Designing a minibinder for 1,4-dihydroxy-6-naphthoate synthase

The target is 1,4-dihydroxy-6-naphthoate synthase from Paenibacillaceae. The site spans strands bearing acidic and aromatic side chains, along with neighbouring loops and helices.

Target sequence: MTHYDNLYCKLFIDTDIDINSLFDLVCQIVSGFRKVMRTVVTDLSEIDIMKNDDFDALKKDYGSDGFLFFKYYCDIQPTDYIGLDEGKYISSVSLLLESLWDIKINAVCACDFEGELPRMGGYNPNR

Starting binder, 65 residues: QEDLSALPSSPERRKLFLRFLAQLYERRRRRMRQAGGEYTEEDYEEVQREEQKEAREFLRRLRRQ

In silico complex, binder last:
């Protein structure tokens, strides 16, 4: 596994469910708990769940970067860099992506380690 | 609004953009800690607008290079 200087992820999520339902879903998927209003925490990651002010129901299908217009996004970083198992952190991001896809929620993860994620993070032009 | 139909095509510019986004998120986390973790819905909305404006400006600069 290649070592990465930047483990930050921006995960875009295309769903019509409300933000509180999305928060509960993400929390359930990652077996995390609420730290504050919009933050899910696990041993591996902190995940901030945000409404996307750039949401545009028409533009989200526009071009290869339509995911920039999805209804929600998450900011994800490791909870603690001291003693971090980078492989487990990346696997936890993979699990979140695959779990969302398994329930038919489109999601795209932008990060430096997209090549280690399933479907290149969901940015797969053969879709 | 700016045309956001494509992210930077080069892997190097994409890494720079993601690094900038990471710095914005780290700044938000620091500010939240300094405020004792007491962010309201309005605080999140204000911070989000600021961060998105900065991200768009940074992306415009990358496209000029």
């Amino acid at each position: 596994m290649t070592h990465y200087d930047n483990l930050y992820c921006k995960l875009f999520i295309d769903t019509d469910i409300d933000i509180n339902s999305l928060f509960d879903l993400v929390c359930q998927i990652v077996s995390g708990f609420r730290k504050v209003m919009r933050t899910v925490v696990t041993d591996l990651s902190e995940i901030d769940i945000m409404k996307n002010d750039d949401f545009d129901a028409l533009k989200k299908d526009y071009g290869s970067d339509g995911f920039l217009f999805f209804k929600y996004y998450c900011d994800i970083q490791p909870t603690d860099y001291i003693g971090l198992d980078e492989g487990k952190y990346i696997s936890s991001v993979s699990l979140l992506l695959e779990s969302l896809w398994d329930i038919k929620i489109n999601a795209v993860c932008a990060c430096d380690f997209e090549g280690e994620l399933p479907r290149m993070g969901g940015y797969n032009p053969n879709r | 609004q700016e045309d956001l139909s494509a992210l930077p095509s080069s892997p190097e510019r994409r890494k720079l953009f993601l690094r900038f986004l990471a710095q914005l998120y780290e700044r938000r986390r620091r500010r939240m800690r300094q405020a004792g973790g007491e962010y309201t819905e309005e605080d999140y909305e204000e911070v989000q607008r600021e961060e998105q404006k900065e991200a768009r400006e940074f992306l415009r600069r990358l496209r000029r290079q």

The binder meets the site with two helices and an N-terminal loop. Each variant is made from the best design so far, and its replacements carry forward only if it does better. All structures and binding outcomes are computed, and none has been checked by experiment.

Problem: Describe how D3A/R49P binds the target compared with the starting design.

Solution: It is predicted to bind far more weakly, and cannot be placed reliably. Binder Asp3 and Arg49 had little contact to lose, so proline may be disrupting the second helix, though neither replacement is tested alone.

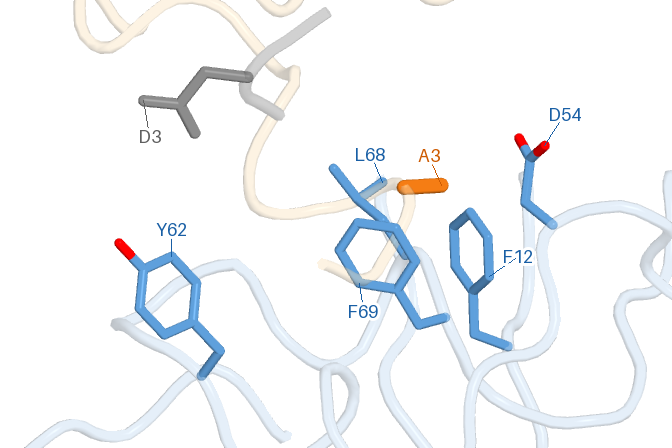
D3A overlaid on the earlier pose near target Asp54, Leu68 and Phe69, with the old side chain gray, the new orange and target residues blue. The close-ups each come from a single predicted structure, whose polar contacts are dashed; the discussion ignores those that don't recur across predictions.

Problem: Could you tell me whether A6N/Q48Y improves affinity?

Solution: No, predicted affinity drops. Binder residue 48 still rests on target Met50, but trades a hydrogen bond to the target's Lys51 backbone for one to Tyr73, perhaps a poor exchange. Binder residue 6 stays peripheral.

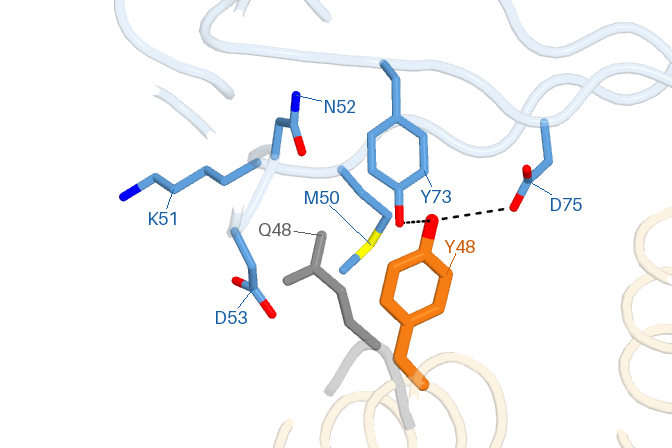
Q48Y beside target Met50, Lys51 and Tyr73.

Problem: Might Y25A be expected to bind more poorly?

Solution: No; predicted binding is similar. Alanine keeps contact with target Tyr8 and Asp75 but loses Gln77 and the hydrogen bond to Asp48. New packing by binder Leu18 and Arg29 may compensate. The tyrosine stays.

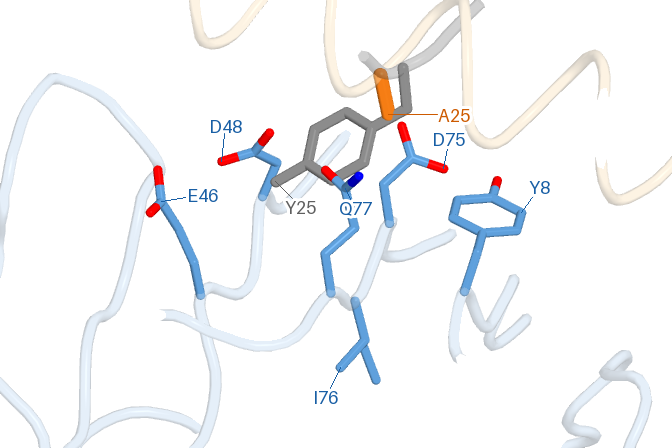
Y25A among target Tyr8, Asp48, Asp75 and Gln77.

Problem: Would M32K hurt how this binder sticks?

Solution: No, it is predicted to help, and is carried forward. Methionine only grazed target Val36, whereas lysine hydrogen-bonds to target Thr39 and forms salt bridges with Glu46 and Asp48. Binder Ala22 and Tyr25 also gain hydrogen bonds, so the benefit may combine charge pairing with better seating of the first helix.

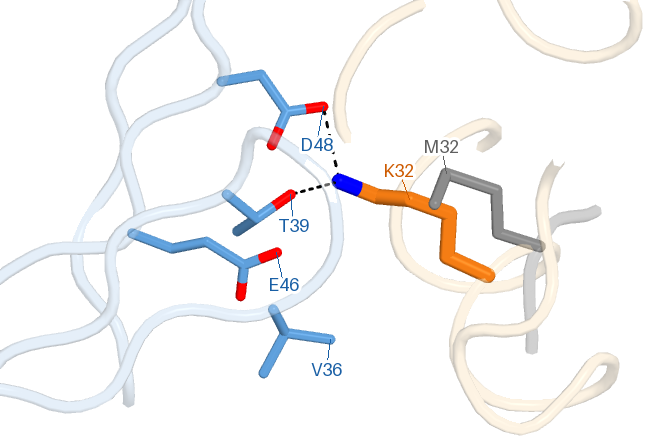
M32K with target Val36, Thr39, Glu46 and Asp48.

Problem: Characterise the binding outcome of R28M/Q52V.

Solution: Greatly impaired binding is predicted. Binder Arg28 paired with target Asp48 and Asp75 and lay against Met50; uncharged methionine merely brushes Asp75. Binder Gln52 had little contact, making the lost salt bridges the likelier cause.

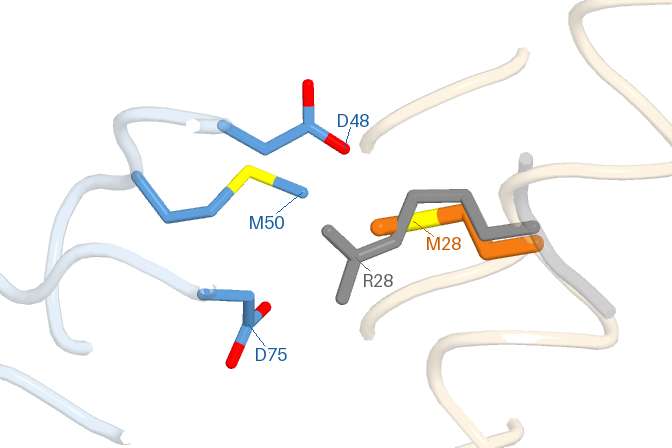
R28M facing target Asp48, Met50 and Asp75.

Problem: S5R/Y25N: keep or toss, binding-wise?

Solution: Toss; modelled binding worsens. The shorter binder Asn25 hydrogen-bonds to target Gln77 but gives up tyrosine's bonds to Glu46, Asp48 and Asp75. Binder residue 5 also leaves target Phe69, so either replacement could be responsible.

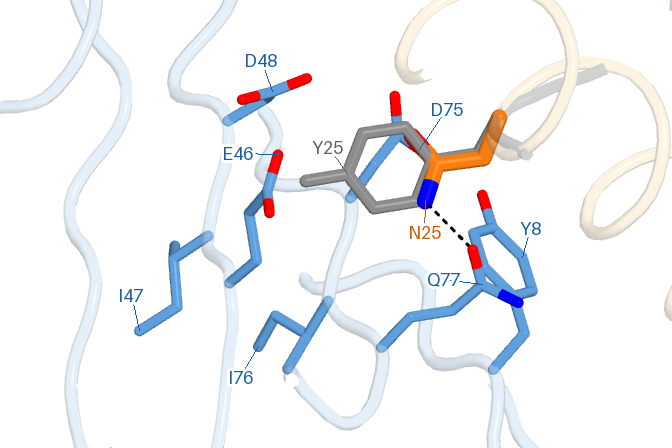
Y25N near target Glu46, Asp48, Asp75 and Gln77.

Problem: Describe how K32N/R56M binds compared with the best design so far.

Solution: It is predicted to bind more weakly. Binder Asn32 settles on target Val36, losing lysine's links to Thr39, Glu46 and Asp48, while binder Arg33 nears the like-charged target Lys35. Both effects may contribute. Binder residue 56 has no lasting contact either way.

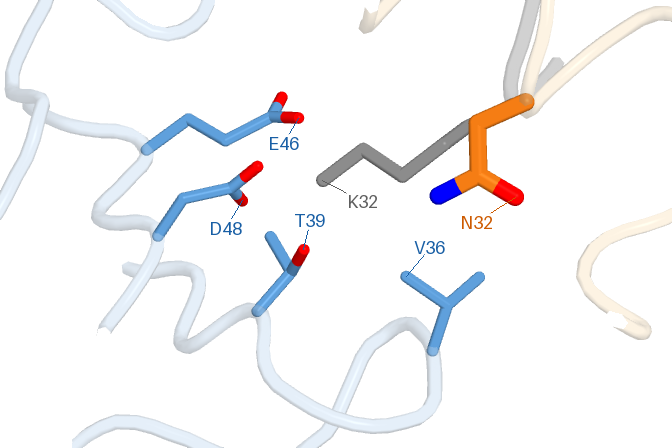
K32N with target Val36, Thr39, Glu46 and Asp48.

Problem: Could you tell me whether A22L/R56K improves affinity?

Solution: No, predicted affinity drops sharply, and no dependable binding arrangement emerges. Binder Ala22 sat against target Tyr8, its backbone bonded to Gln77, and leucine may be too bulky there. Binder Arg56 had no stable partner to lose.

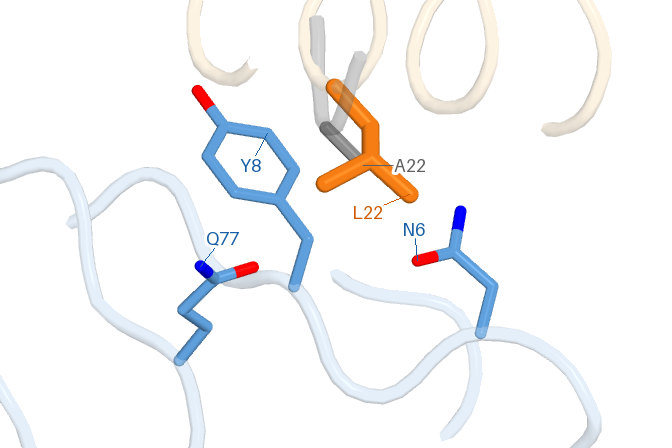
A22L beside target Asn6, Tyr8 and Gln77.

Problem: Might R29K/T40V be expected to bind more poorly?

Solution: Yes, much poorer binding is expected. Binder Lys29 retains bonds to target Glu46 and Gln77 but loses those to the Pro78 and Thr79 backbone. Binder residue 40 still just skims target Met37, which suggests that arginine's branched, hydrogen-bonding tip matters beyond its charge.

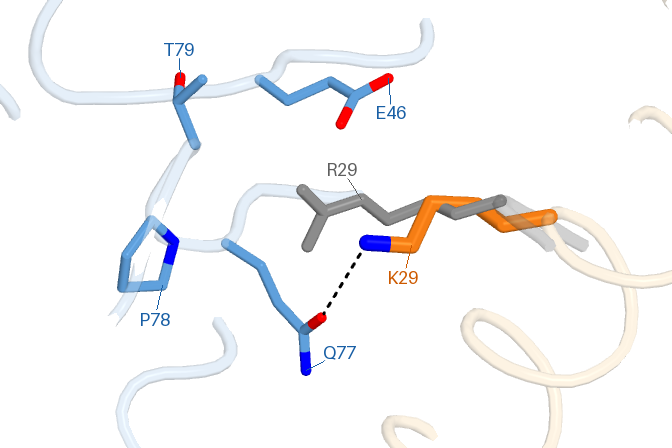
R29K with target Glu46, Gln77, Pro78 and Thr79.

Problem: Would E41I hurt how this binder sticks?

Solution: Yes, it is predicted to hurt. Binder Glu41 formed a salt bridge with target Arg38, while isoleucine only brushes that residue and Met37. New polar contacts elsewhere apparently fail to repay the loss.

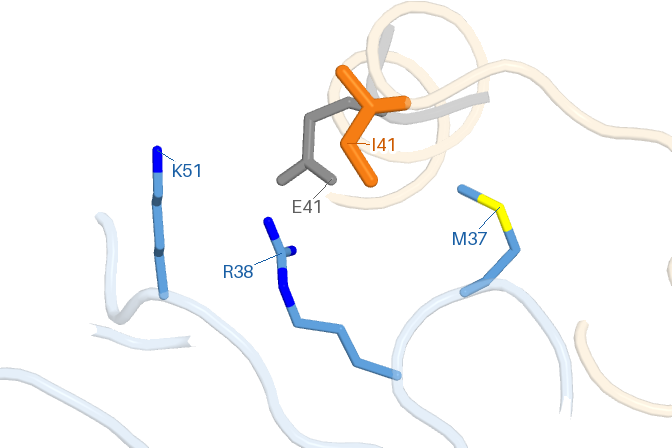
E41I near target Met37 and Arg38.

Problem: Characterise the binding outcome of Y25A, now alongside binder Lys32.

Solution: Impaired binding is predicted. Alanine again keeps only target Tyr8 and Asp75, but this time tyrosine had more to lose, including hydrogen bonds to the target backbone at Glu46, Asp48 and Asp75. That may explain why a once neutral replacement now has a cost.

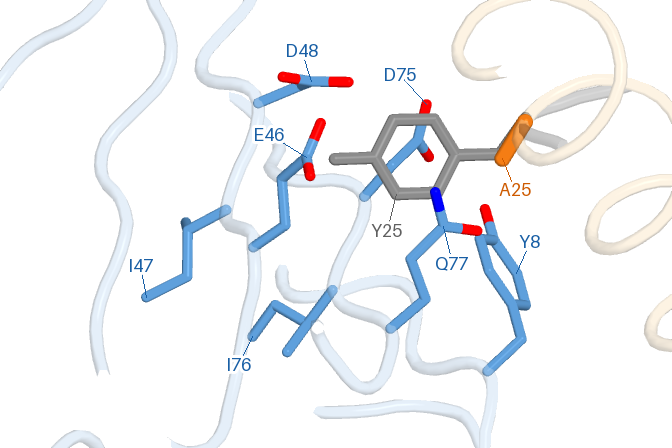
Y25A among target Tyr8, Glu46, Asp48 and Asp75.

Problem: A6E/Y44N: keep or toss, binding-wise?

Solution: Toss; computed binding worsens. Binder Asn44 still touches target Met37 but loses the bond to its backbone and the packing against Met50. Binder Glu6 gains target Leu68, while binder Ala22 and Tyr25 lose hydrogen bonds. Neither replacement can be singled out.

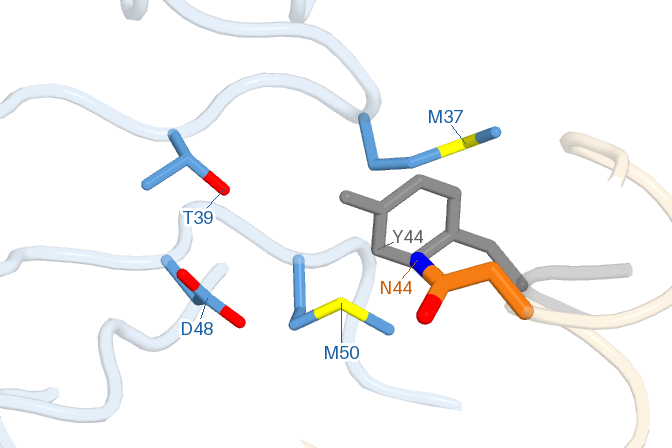
Y44N beside target Met37 and Met50.

Problem: Describe how L7M/E38M binds compared with the best design so far.

Solution: It is predicted to bind about equally, so neither replacement is kept. Binder Met7 holds target Leu68 but releases Phe67, apparently at little cost. Binder residue 38 stays unengaged.

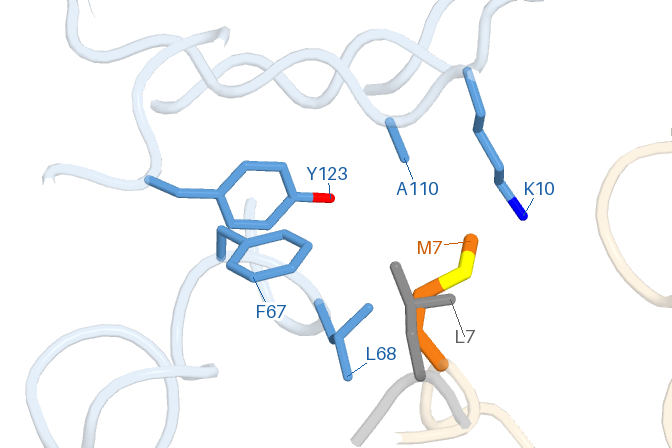
L7M near target Phe67 and Leu68.

Problem: Could you tell me whether S5I/A22G improves affinity?

Solution: Yes, predicted affinity improves, and both are carried forward. Binder Gly22 gives up packing against target Tyr8 but keeps its backbone bond to Gln77. Binder residue 5 leaves target Phe69 as binder Leu4 settles against target Asp54 and Phe69. Either the smaller side chain or the rearranged loop could be helping.

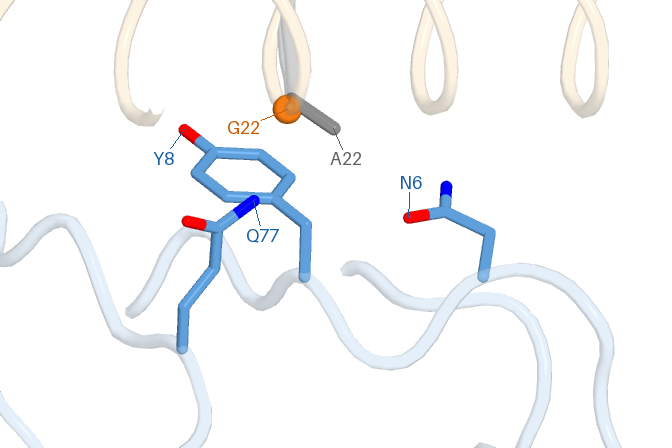
A22G beside target Asn6, Tyr8 and Gln77.

Problem: Might K32I be expected to bind more poorly?

Solution: No; similar binding is expected, and lysine stays. Isoleucine exchanges bonds to target Thr39 and Asp48 for hydrophobic contact with Val36. Binder Lys32 already lacks its salt bridge to target Glu46 in this design, perhaps making the trade more even.

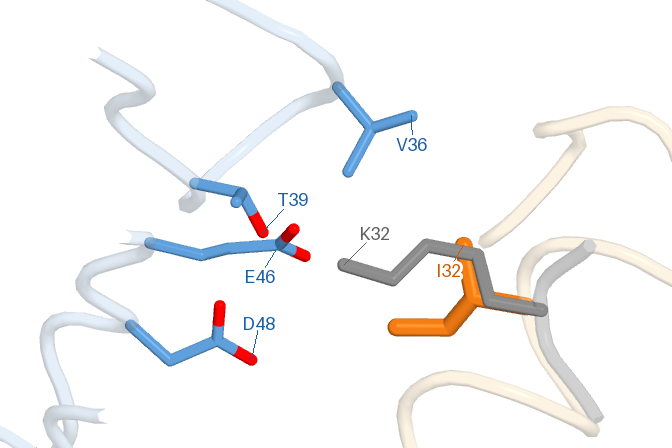
K32I with target Val36, Thr39, Glu46 and Asp48.

Problem: Would K32H/E38R hurt how this binder sticks?

Solution: No real effect is predicted, and neither is adopted. Binder His32 only grazes target Val36, Thr39 and Asp48, and binder Arg38 finds no partner. Lysine's bonds again seem dispensable in this design.

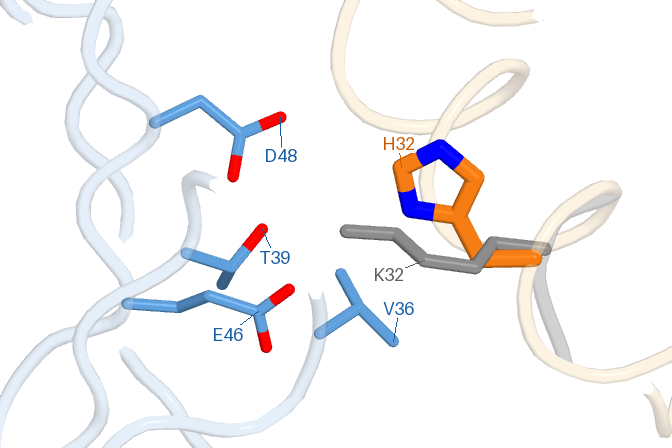
K32H near target Val36, Thr39 and Asp48.

Problem: Characterise the binding outcome of L18A/E45K.

Solution: Severely impaired binding is predicted. Binder Ala18 keeps its backbone bond to target Asn6 and contact with Cys111 but no longer reaches Ala110. The binder shifts, and its N-terminal loop loses packing. Binder Lys45 scarcely meets target Asp53, so leucine's hydrophobic bulk is plausibly the missing anchor.

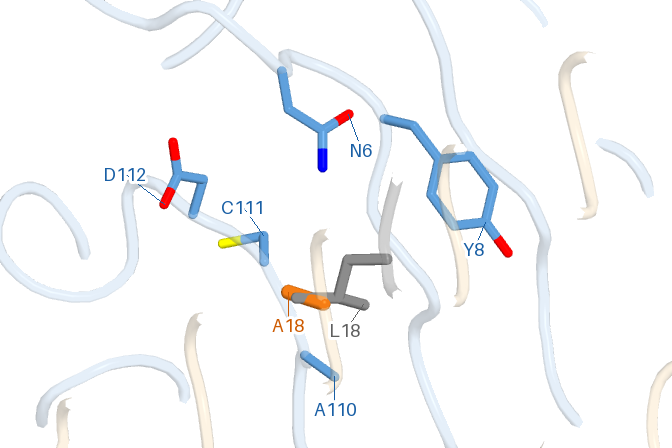
L18A among target Asn6, Ala110 and Cys111.

Problem: Y25M/R28V: keep or toss, binding-wise?

Solution: Toss; modelled binding worsens greatly. Binder Met25 touches target Tyr8 and Asp75 without tyrosine's hydrogen bonds, and binder Val28 loses arginine's salt bridges to target Asp48 and Asp75. Nonpolar side chains probably leave this acidic patch short of partners.

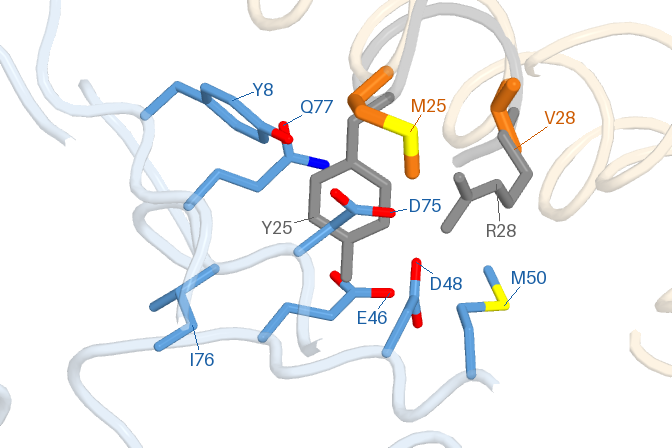
Y25M/R28V facing target Tyr8, Asp48, Met50 and Asp75.

Problem: Describe how L4P/Y44N binds compared with the best design so far.

Solution: It is predicted to bind more tightly, and both are kept. Binder Pro4 retains contact with target Asp54 and Phe69 and may stiffen the loop. Binder Asn44 sheds target Arg38, Thr39 and Met50, keeping only packing against Met37, which binder Lys32 and Tyr39 now also engage. Y44N fared worse alongside A6E in an earlier design, so it cannot be credited alone.

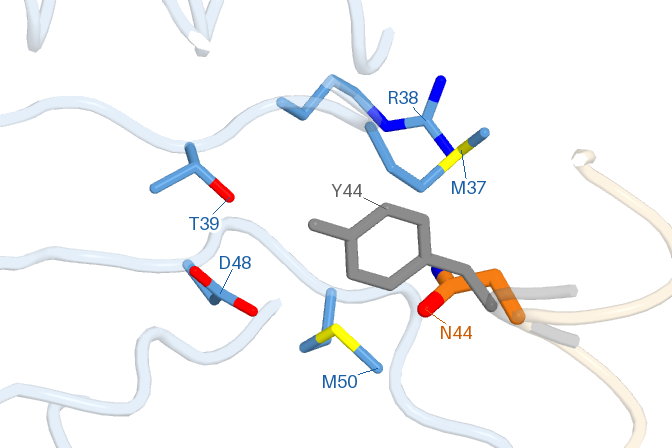
Y44N with target Met37, Arg38, Thr39 and Met50.

The best design overall carries L4P/S5I/A22G/M32K/Y44N. It is predicted to bind far better than the start, through a confidently modelled interface.

Final sequence: QEDPIALPSSPERRKLFLRFLGQLYERRRRRKRQAGGEYTEEDNEEVQREEQKEAREFLRRLRRQ

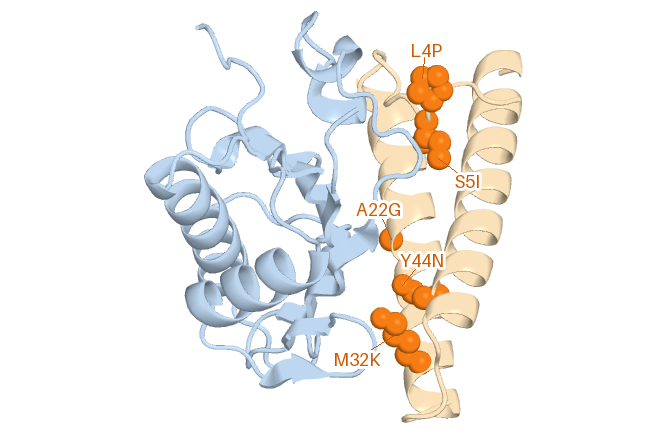
The final complex, with the target pale blue, the binder pale orange and side chains that differ from the start as orange spheres.

The predictions favor a first helix that supplies positive charge and hydrogen bonds to the target's acidic strands. Binder Arg28 pairs with target Asp48 and Asp75, binder Arg29 reaches target Glu46 and the stretch from Gln77 to Thr79, and binder Tyr25 adds ring packing and hydrogen bonds. They also favor a bulky hydrophobic residue at binder position 18 against target Ala110 and Cys111, a very small one at binder position 22, and an acid at binder position 41 facing target Arg38.

Binder position 32 is more forgiving: lysine improves on methionine, but isoleucine later serves as well. The best design also lays its N-terminal loop against target Phe67 and Phe69, while the value of binder Asn44 remains unresolved. Judging largely from paired replacements, the changes to avoid in the binder are nonpolar residues at 25 and 28, lysine at 29, bulk at 22, trimming Leu18, removing the charge at 41 and proline within the second helix.